Interviewer: The target is a predicted 3'-5' exonuclease PolB-like domain-containing protein from Bacteroidota.

Target sequence: MLDQTRIEDILFLDIETVPQWEDFRQLDETSKAFWDKKSAYFRKEDQSPADVYERAGIYAEFGKIVCISVGSVIVRGGVRLFRSKSFAGHDEQQLLAEFGRMIDKSFSSDHPRFTNLCGHNVKEFDIPYICRRMLVNGVPIPTVLDVSGKKPWEVRFLDTLDLWKFGDYKNYTSMALLTHIFGIPTPKDDIDGSQVAKVYYGEGDLERIAIYCEKDVLATAQLLLRFKGEPLIDPLNVERAV

Starting minibinder: QDDDDEEEEDQKERLRDQFDEAFNGGGKVDYDEMERLKEELEERGNDELLEELNSLIRWLAKQ

A model of the two together, with the target as the first chain:
Amino acid sequence: MLDQTRIEDILFLDIETVPQWEDFRQLDETSKAFWDKKSAYFRKEDQSPADVYERAGIYAEFGKIVCISVGSVIVRGGVRLFRSKSFAGHDEQQLLAEFGRMIDKSFSSDHPRFTNLCGHNVKEFDIPYICRRMLVNGVPIPTVLDVSGKKPWEVRFLDTLDLWKFGDYKNYTSMALLTHIFGIPTPKDDIDGSQVAKVYYGEGDLERIAIYCEKDVLATAQLLLRFKGEPLIDPLNVERAV
Amino acid sequence: QDDDDEEEEDQKERLRDQFDEAFNGGGKVDYDEMERLKEELEERGNDELLEELNSLIRWLAKQ
Repeated sequence: MLDQTRIEDILFLDIETVPQWEDFRQLDETSKAFWDKKSAYFRKEDQSPADVYERAGIYAEFGKIVCISVGSVIVRGGVRLFRSKSFAGHDEQQLLAEFGRMIDKSFSSDHPRFTNLCGHNVKEFDIPYICRRMLVNGVPIPTVLDVSGKKPWEVRFLDTLDLWKFGDYKNYTSMALLTHIFGIPTPKDDIDGSQVAKVYYGEGDLERIAIYCEKDVLATAQLLLRFKGEPLIDPLNVERAV
Repeated sequence: QDDDDEEEEDQKERLRDQFDEAFNGGGKVDYDEMERLKEELEERGNDELLEELNSLIRWLAKQ
């Protein structure tokens, strides 16, 4: 599949999110009331809004982005390498602004480095989340990310979840299951998405989160290579940009 | 009706169980049950519960 799309022309992407605050008690009273109302749908009878506040990172309205990782395939001397970079930090506005500038340059109309963005469930989770947080932070949304007013063929997103559907629109398949069936090393070998908030707030370890996020980006690229019927990238040919 | 109210309460409890398994049960959710619950919520037109289930599904796909 995707025979006319070169793997080298694709920017791979993943995000990690946490609740906006470490502890529910840090929210102002209006924000506490909104979370109370929202969480009532999924709280058990013996759970308070505070007991489930660690789940707030799944919603752009109650969470924030702490890491965006990107990666691409490059060719040197006939050998494919995977190169990744992370935008990680405590200042979400600055993180999003730096990411937005990189995206605008990479997808410029004159000399674009990339033709497509790719991620797993990126169409329904990552891209909407990024755009919503950019609005909240007053950061301009890059044209390539803004689907408003665009026709389907003008949208430059490849989504490994969506590609796996083959018209079965009810099918939602996790990254963990797909990587397992394709023999790709799991990115969840240290932490998983439910533990990101604990690592961020409890351990203060942005580097560990960035490494996890970059592993997800690589795994997505490896999945897309398998979908294209192309060889996986050798683990020795993976490098992190600084 | 009374039967509709009982079915809605059952669906709420099943949704709450899936959220709890996703975050407290080590992420071992029952995807077959989530699909059944989604279909039932779609048939009833319960937009609020469906929105929350879809939010969970979108996040779980990232895992």

All structures and binding effects discussed here are predicted by computation rather than measured.

Interviewer: Is the binder mutant Arg16Ile+Glu52Asn better, worse or the same as the start?

Designer: Better, by prediction, so it becomes the incumbent. Ile16 gives up arginine's hydrogen bonds to the target backbone but stays against target Phe42, Arg43 and Lys44. Asn52 keeps a hydrogen bond to target Tyr59, trading contacts with Lys38 and Tyr41 for Phe42. Binder Lys12 and Leu15 also join this patch, while Asp17 and Asp20 let go of Lys44. Less charge around an aromatic surface may help, but neither mutation can take sole credit.

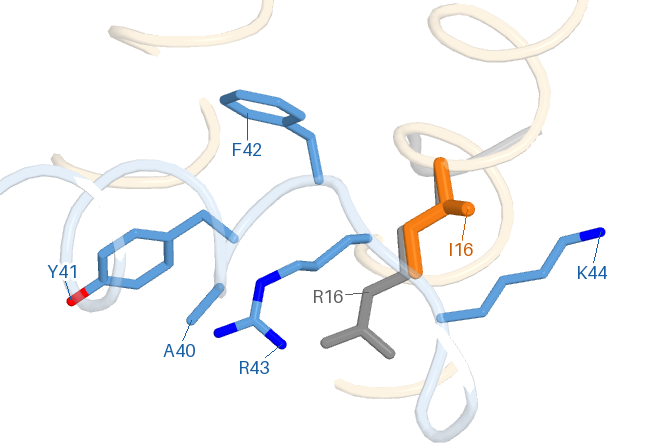
Arg16Ile beside target Ala40, Tyr41, Phe42, Arg43 and Lys44, with the old side chain gray, the new one orange and target residues blue. In every panel, a dashed line is a polar contact in that particular model; the description keeps to bonds found in a majority of the models.

Interviewer: Is Leu15Ala+Glu51Leu a better binder than the incumbent?

Designer: No, it is predicted to be poorer. Alanine in the first helix loses leucine's contact with target Phe42, and binder Phe19 slips off target Arg55 and Ile58. Glu51 only grazes target Lys38, and Leu51 finds no lasting partner. Lost hydrophobic packing is a plausible cause, though either mutation could contribute.

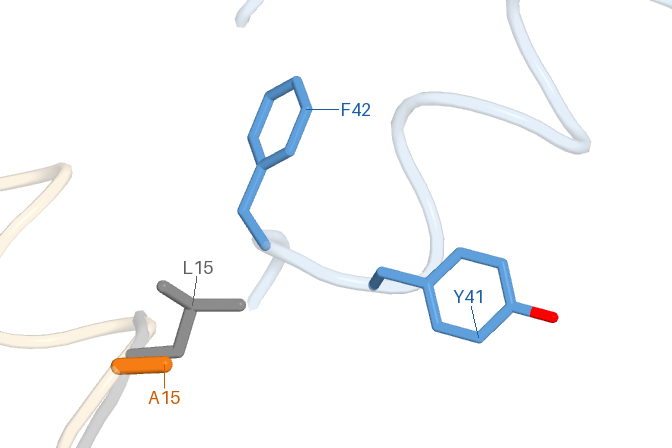
Leu15Ala near target Tyr41 and Phe42.

Interviewer: What is your verdict on Lys62His: a help, a hindrance or neither?

Designer: Neither, in the model. Near the binder's C-terminus, Lys62 forms salt bridges with target Asp14 and Asp126. Histidine hydrogen-bonds to both instead and stays against target Phe125, although binder Ala61 and Gln63 lose backbone bonds to target Met175 and Ala176. This acidic site seems to accept another hydrogen-bond donor. Lysine stays.

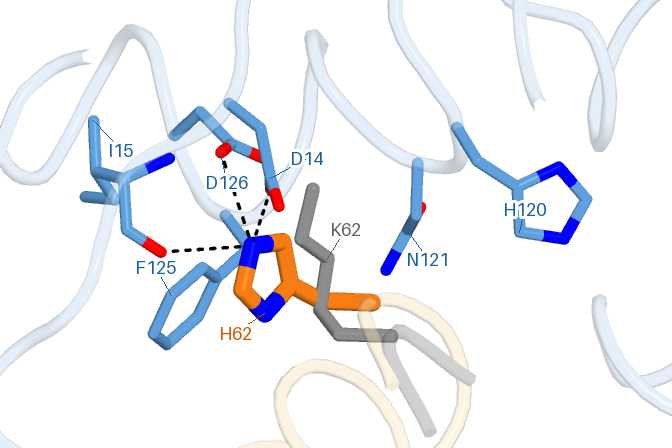
Lys62His among target Asp14, Ile15, His120, Phe125 and Asp126.

Interviewer: Weaker or stronger with Glu42Ile+Asn52His?

Designer: Weaker, as computed. Binder position 42, in the second helix, has no stable target contact either way. His52 keeps the bond to target Tyr59 and touches Lys38 and Tyr41 as well as Phe42, but binder Leu15 loses Phe42. The ring may crowd this patch, though the other mutation could also be responsible.

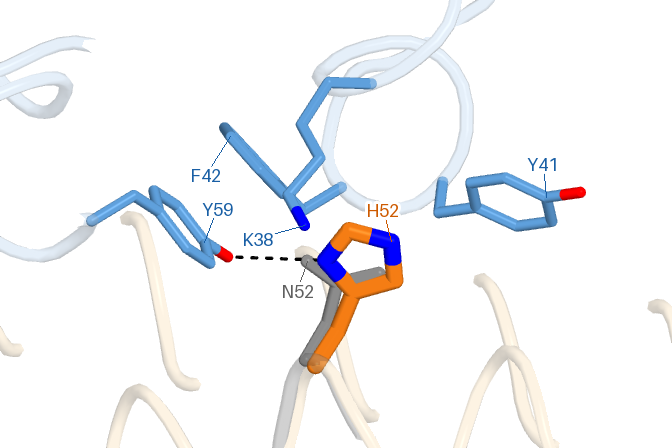
Asn52His with target Lys38, Tyr41, Phe42 and Tyr59.

Interviewer: Is the effect of Lys12Ile on affinity positive, negative or null?

Designer: Strongly negative, the prediction says. Lys12 lies along target Tyr41 and hydrogen-bonds to the backbone of target Ala40. Isoleucine does neither, and binder Leu15 comes away from target Phe42. The position appears to need a long side chain with a donor at its tip.

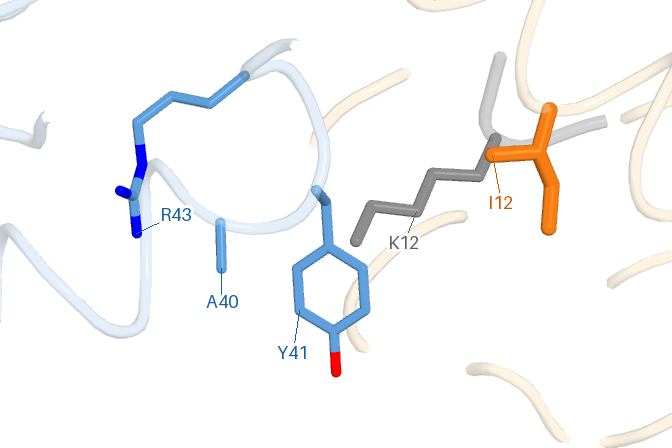
Lys12Ile near target Ala40, Tyr41 and Arg43.

Interviewer: Is Trp59Leu better, worse or the same?

Designer: Far worse, by prediction. In the third helix, Trp59 spans target Ile58, Phe125, Gly193 and Ser194, whereas leucine reaches only Ile58. Binder Leu15, Asn52 and Gln63 lose contacts too, and a new salt bridge from binder Arg58 to target Glu124 does not compensate. The broad indole ring probably fills a space that leucine cannot.

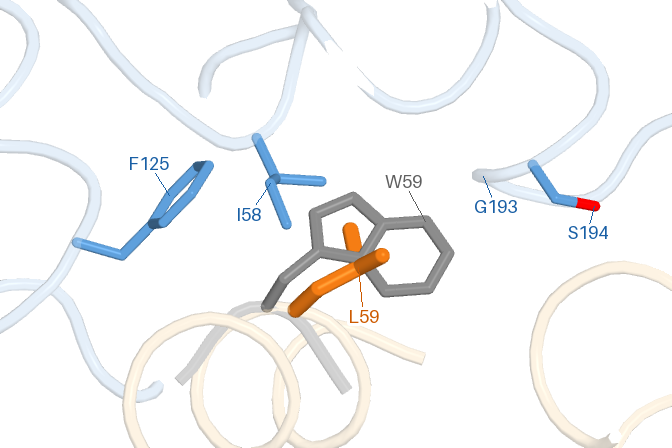
Trp59Leu with target Ile58, Phe125, Gly193 and Ser194.

Interviewer: Does Leu15Val+Lys62Arg make a better binder?

Designer: No, it is modelled as on par, so the incumbent stands. Valine only brushes target Tyr41 and Phe42, while binder Asn52 gains contact with target Lys38. Arginine keeps both aspartate salt bridges and, like histidine, bonds to the backbone of target Ile15 rather than His120. Both mutations may be tolerated, or their effects may cancel.

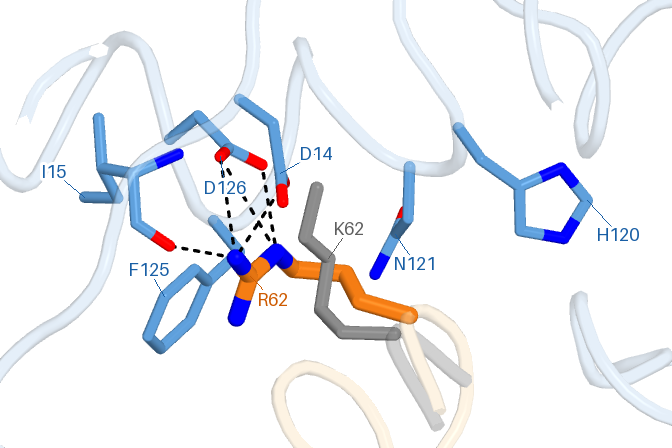
Lys62Arg among target Asp14, Ile15, His120, Phe125 and Asp126.

Interviewer: And Glu8Phe: help, hindrance or neither?

Designer: A predicted help, and the new incumbent. Glu8, early in the first helix, has no regular partner, but phenylalanine rests against target Tyr41. Pairing the rings likely buries more nonpolar surface. At the binder's other end, Lys62 gains a backbone hydrogen bond to target Lys188.

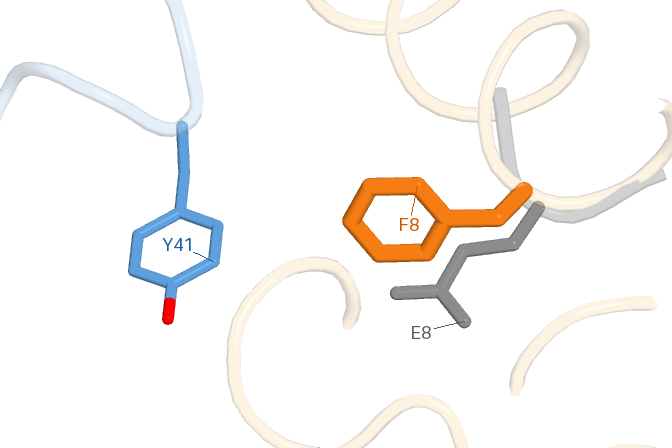
Glu8Phe beside target Tyr41.

Interviewer: Weaker or stronger with Ile57Met+Arg58Ala?

Designer: Stronger, in the model, and both mutations carry forward. The contacts don't explain it. Position 57 still meets target Tyr172, and position 58 still touches target Glu124 and bonds through its backbone to Asn121. Flexible methionine might fit better, or alanine might relieve crowding and steady the helix.

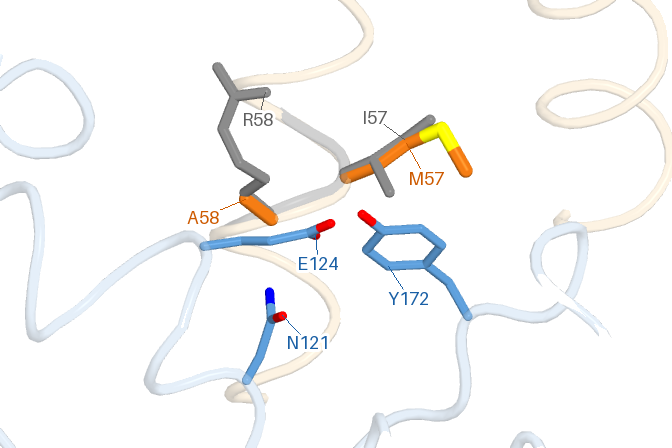
Ile57Met+Arg58Ala with target Asn121, Glu124 and Tyr172.

Interviewer: Is Asp20Glu+Asn24Tyr positive, negative or null for affinity?

Designer: Null, as computed, so neither is kept. The longer Glu20 retains the salt bridge to target Arg55 and also reaches Lys44 and Gln47. Tyr24 leans on target Glu54 and hydrogen-bonds to it, where asparagine hardly makes contact. These polar additions may only replace interactions with water.

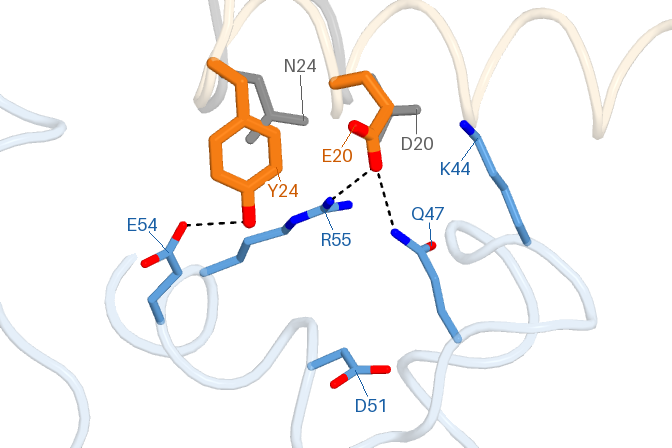
Asp20Glu+Asn24Tyr with target Lys44, Gln47, Glu54 and Arg55.

Interviewer: Is Asp20Glu+Tyr31Phe better, worse or the same?

Designer: About the same, by prediction. Glu20 makes the same extra contacts. In the second helix, Tyr31 skims target Tyr172 and Ser174, while phenylalanine, lacking the hydroxyl, settles against Tyr172. The incumbent is unchanged.

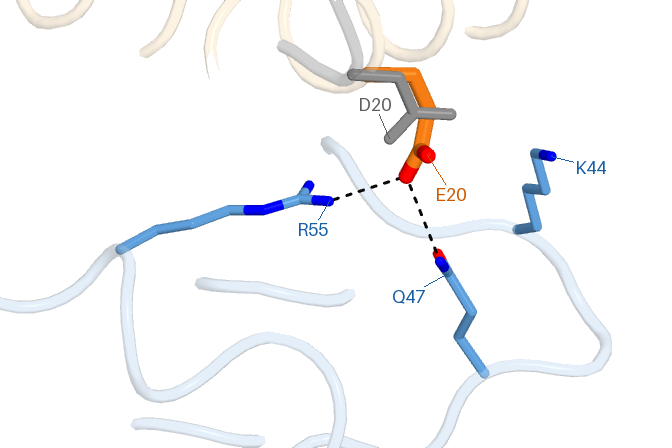
Asp20Glu with target Lys44, Gln47 and Arg55.

Interviewer: Is Tyr31Phe+Asn46Phe a better binder than the incumbent?

Designer: No, it is expected to be much poorer. Phe31 again meets target Tyr172, but loop residue 46 goes from grazing target Tyr41 to having no settled contact. Binder Phe8 loses Tyr41, Lys12 its bond to target Ala40, and Glu51 a salt bridge to target Lys38. New contacts from binder Asp17 and Phe23 don't make up for that. Asparagine often supports turns, so replacing it may disturb the helices' alignment.

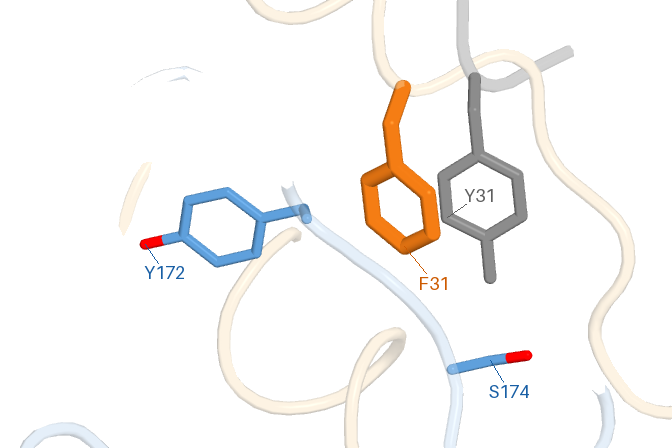
Tyr31Phe near target Tyr172 and Ser174.

Interviewer: Your verdict on Phe19Met+Glu39Gln?

Designer: A large hindrance, in the model. Phe19 bridges target Phe42, Arg55 and Ile58, whereas methionine makes only glancing contact with the first two. Neutral Gln39 loses the salt bridge to target Lys170. Binder Phe8 and Lys12 also detach, though Asp17 and Phe23 gain contacts. The lost ring, the lost charge or both could be the cause.

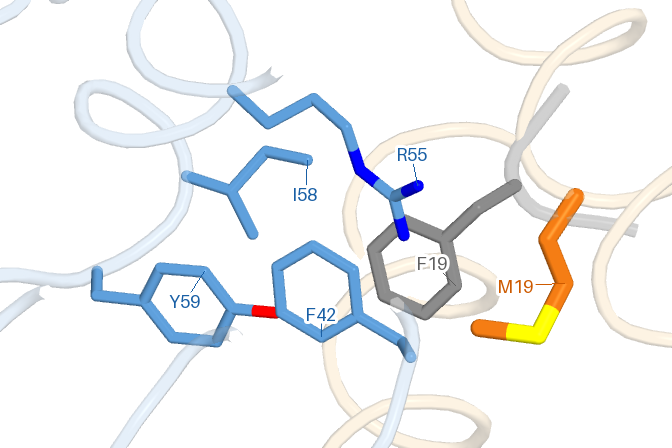
Phe19Met with target Phe42, Arg55, Ile58 and Tyr59.

Interviewer: Weaker or stronger with Tyr31Phe alone?

Designer: Neither, as predicted here. The closer contact with target Tyr172 brings no clear benefit, so Tyr31 stays. This points to Asn46Phe as the likely source of that pair's large drop.

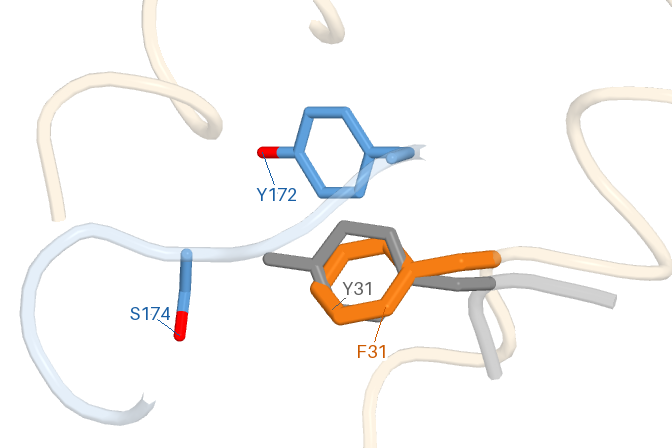
Tyr31Phe with target Tyr172 and Ser174.

Interviewer: Is Asp20Glu alone positive, negative or null?

Designer: Null, by computation. Both acids pair with target Arg55, and reaching Lys44 and Gln47 adds no evident advantage. Glutamate's extra flexibility may offset those contacts. Asp20 stays.

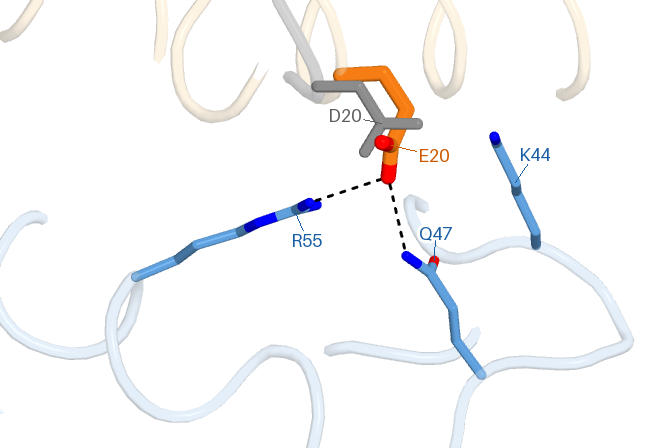
Asp20Glu beside target Lys44, Gln47 and Arg55.

Interviewer: Is Ala58Leu better, worse or the same?

Designer: Predicted to be worse. The backbone bond to target Asn121 and the contact with Glu124 both persist, so the contacts offer no explanation. A bulky, branched hydrophobic group may sit poorly beside these polar residues. Alanine stays.

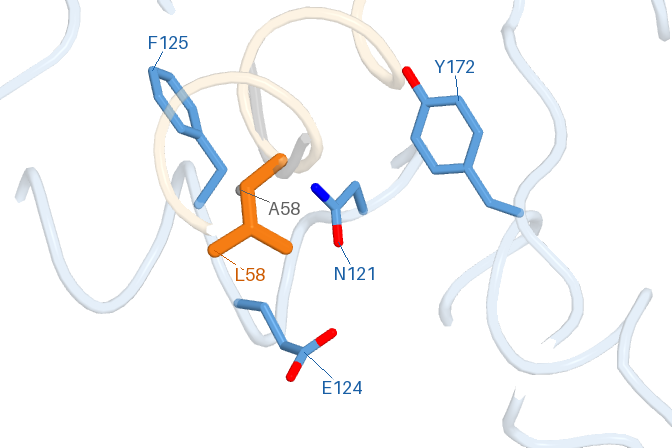
Ala58Leu with target Asn121, Glu124, Phe125 and Tyr172.

Interviewer: Does Glu39Asp make a better binder?

Designer: No, the two are on par in the model. The shorter acid still forms the salt bridge to target Lys170, so length seems to matter little here. Glu39 stays.

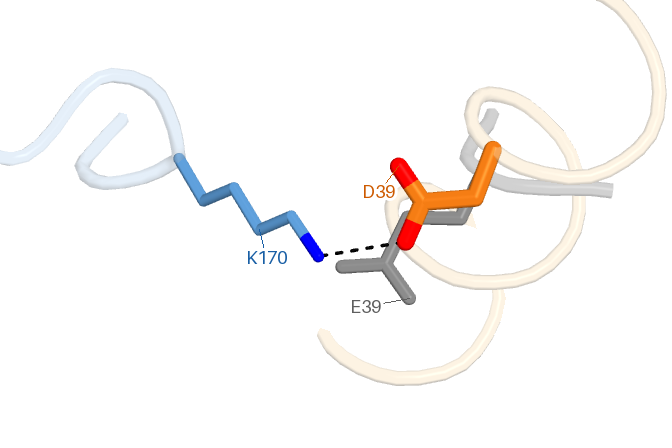
Glu39Asp beside target Lys170.

Interviewer: Which design comes out best overall?

Designer: The one carrying Glu8Phe+Arg16Ile+Glu52Asn+Ile57Met+Arg58Ala. It is predicted to bind far better than the start, with a confidently modelled interface.

Final sequence: QDDDDEEFEDQKERLIDQFDEAFNGGGKVDYDEMERLKEELEERGNDELLENLNSLMAWLAKQ

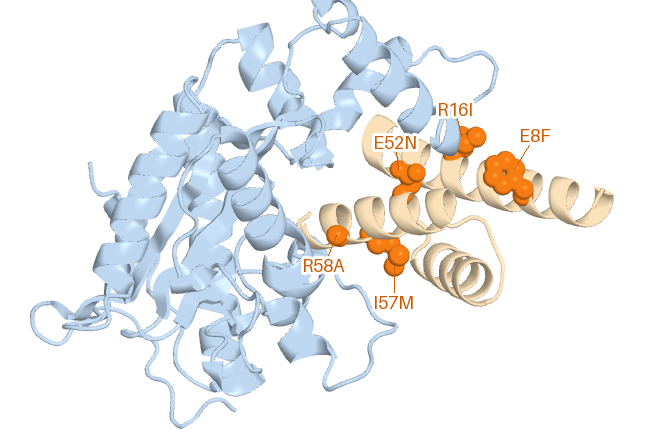
The whole final complex, with the target pale blue, the binder pale orange and side chains that differ from the start as orange spheres.

Interviewer: What does this target want from a binder?

Designer: The predictions favor covering target Tyr41 and Phe42, with an aromatic ring at binder position 8, a long donor such as lysine at 12, and hydrophobic side chains at 15, 16 and 19. They also favor tryptophan at 59, spanning target Ile58, Phe125, Gly193 and Ser194. The cases for Leu15, Ile16, Phe19, Asn52 and Met57 rest on paired mutations and are less certain.

Binder position 62 accepts lysine, histidine or arginine against target Asp14 and Asp126, while backbone hydrogen bonds from 58, 61 and 63 secure that end. Either acid serves at 20 and 39, opposite target Arg55 and Lys170, and alanine is preferred to leucine at 58.

The predictions argue against shrinking Trp59, replacing Lys12 with a short hydrophobic residue and, probably, putting a bulky ring in place of loop residue Asn46. Extra contacts at 20, 24 and 31 bring no computed gain.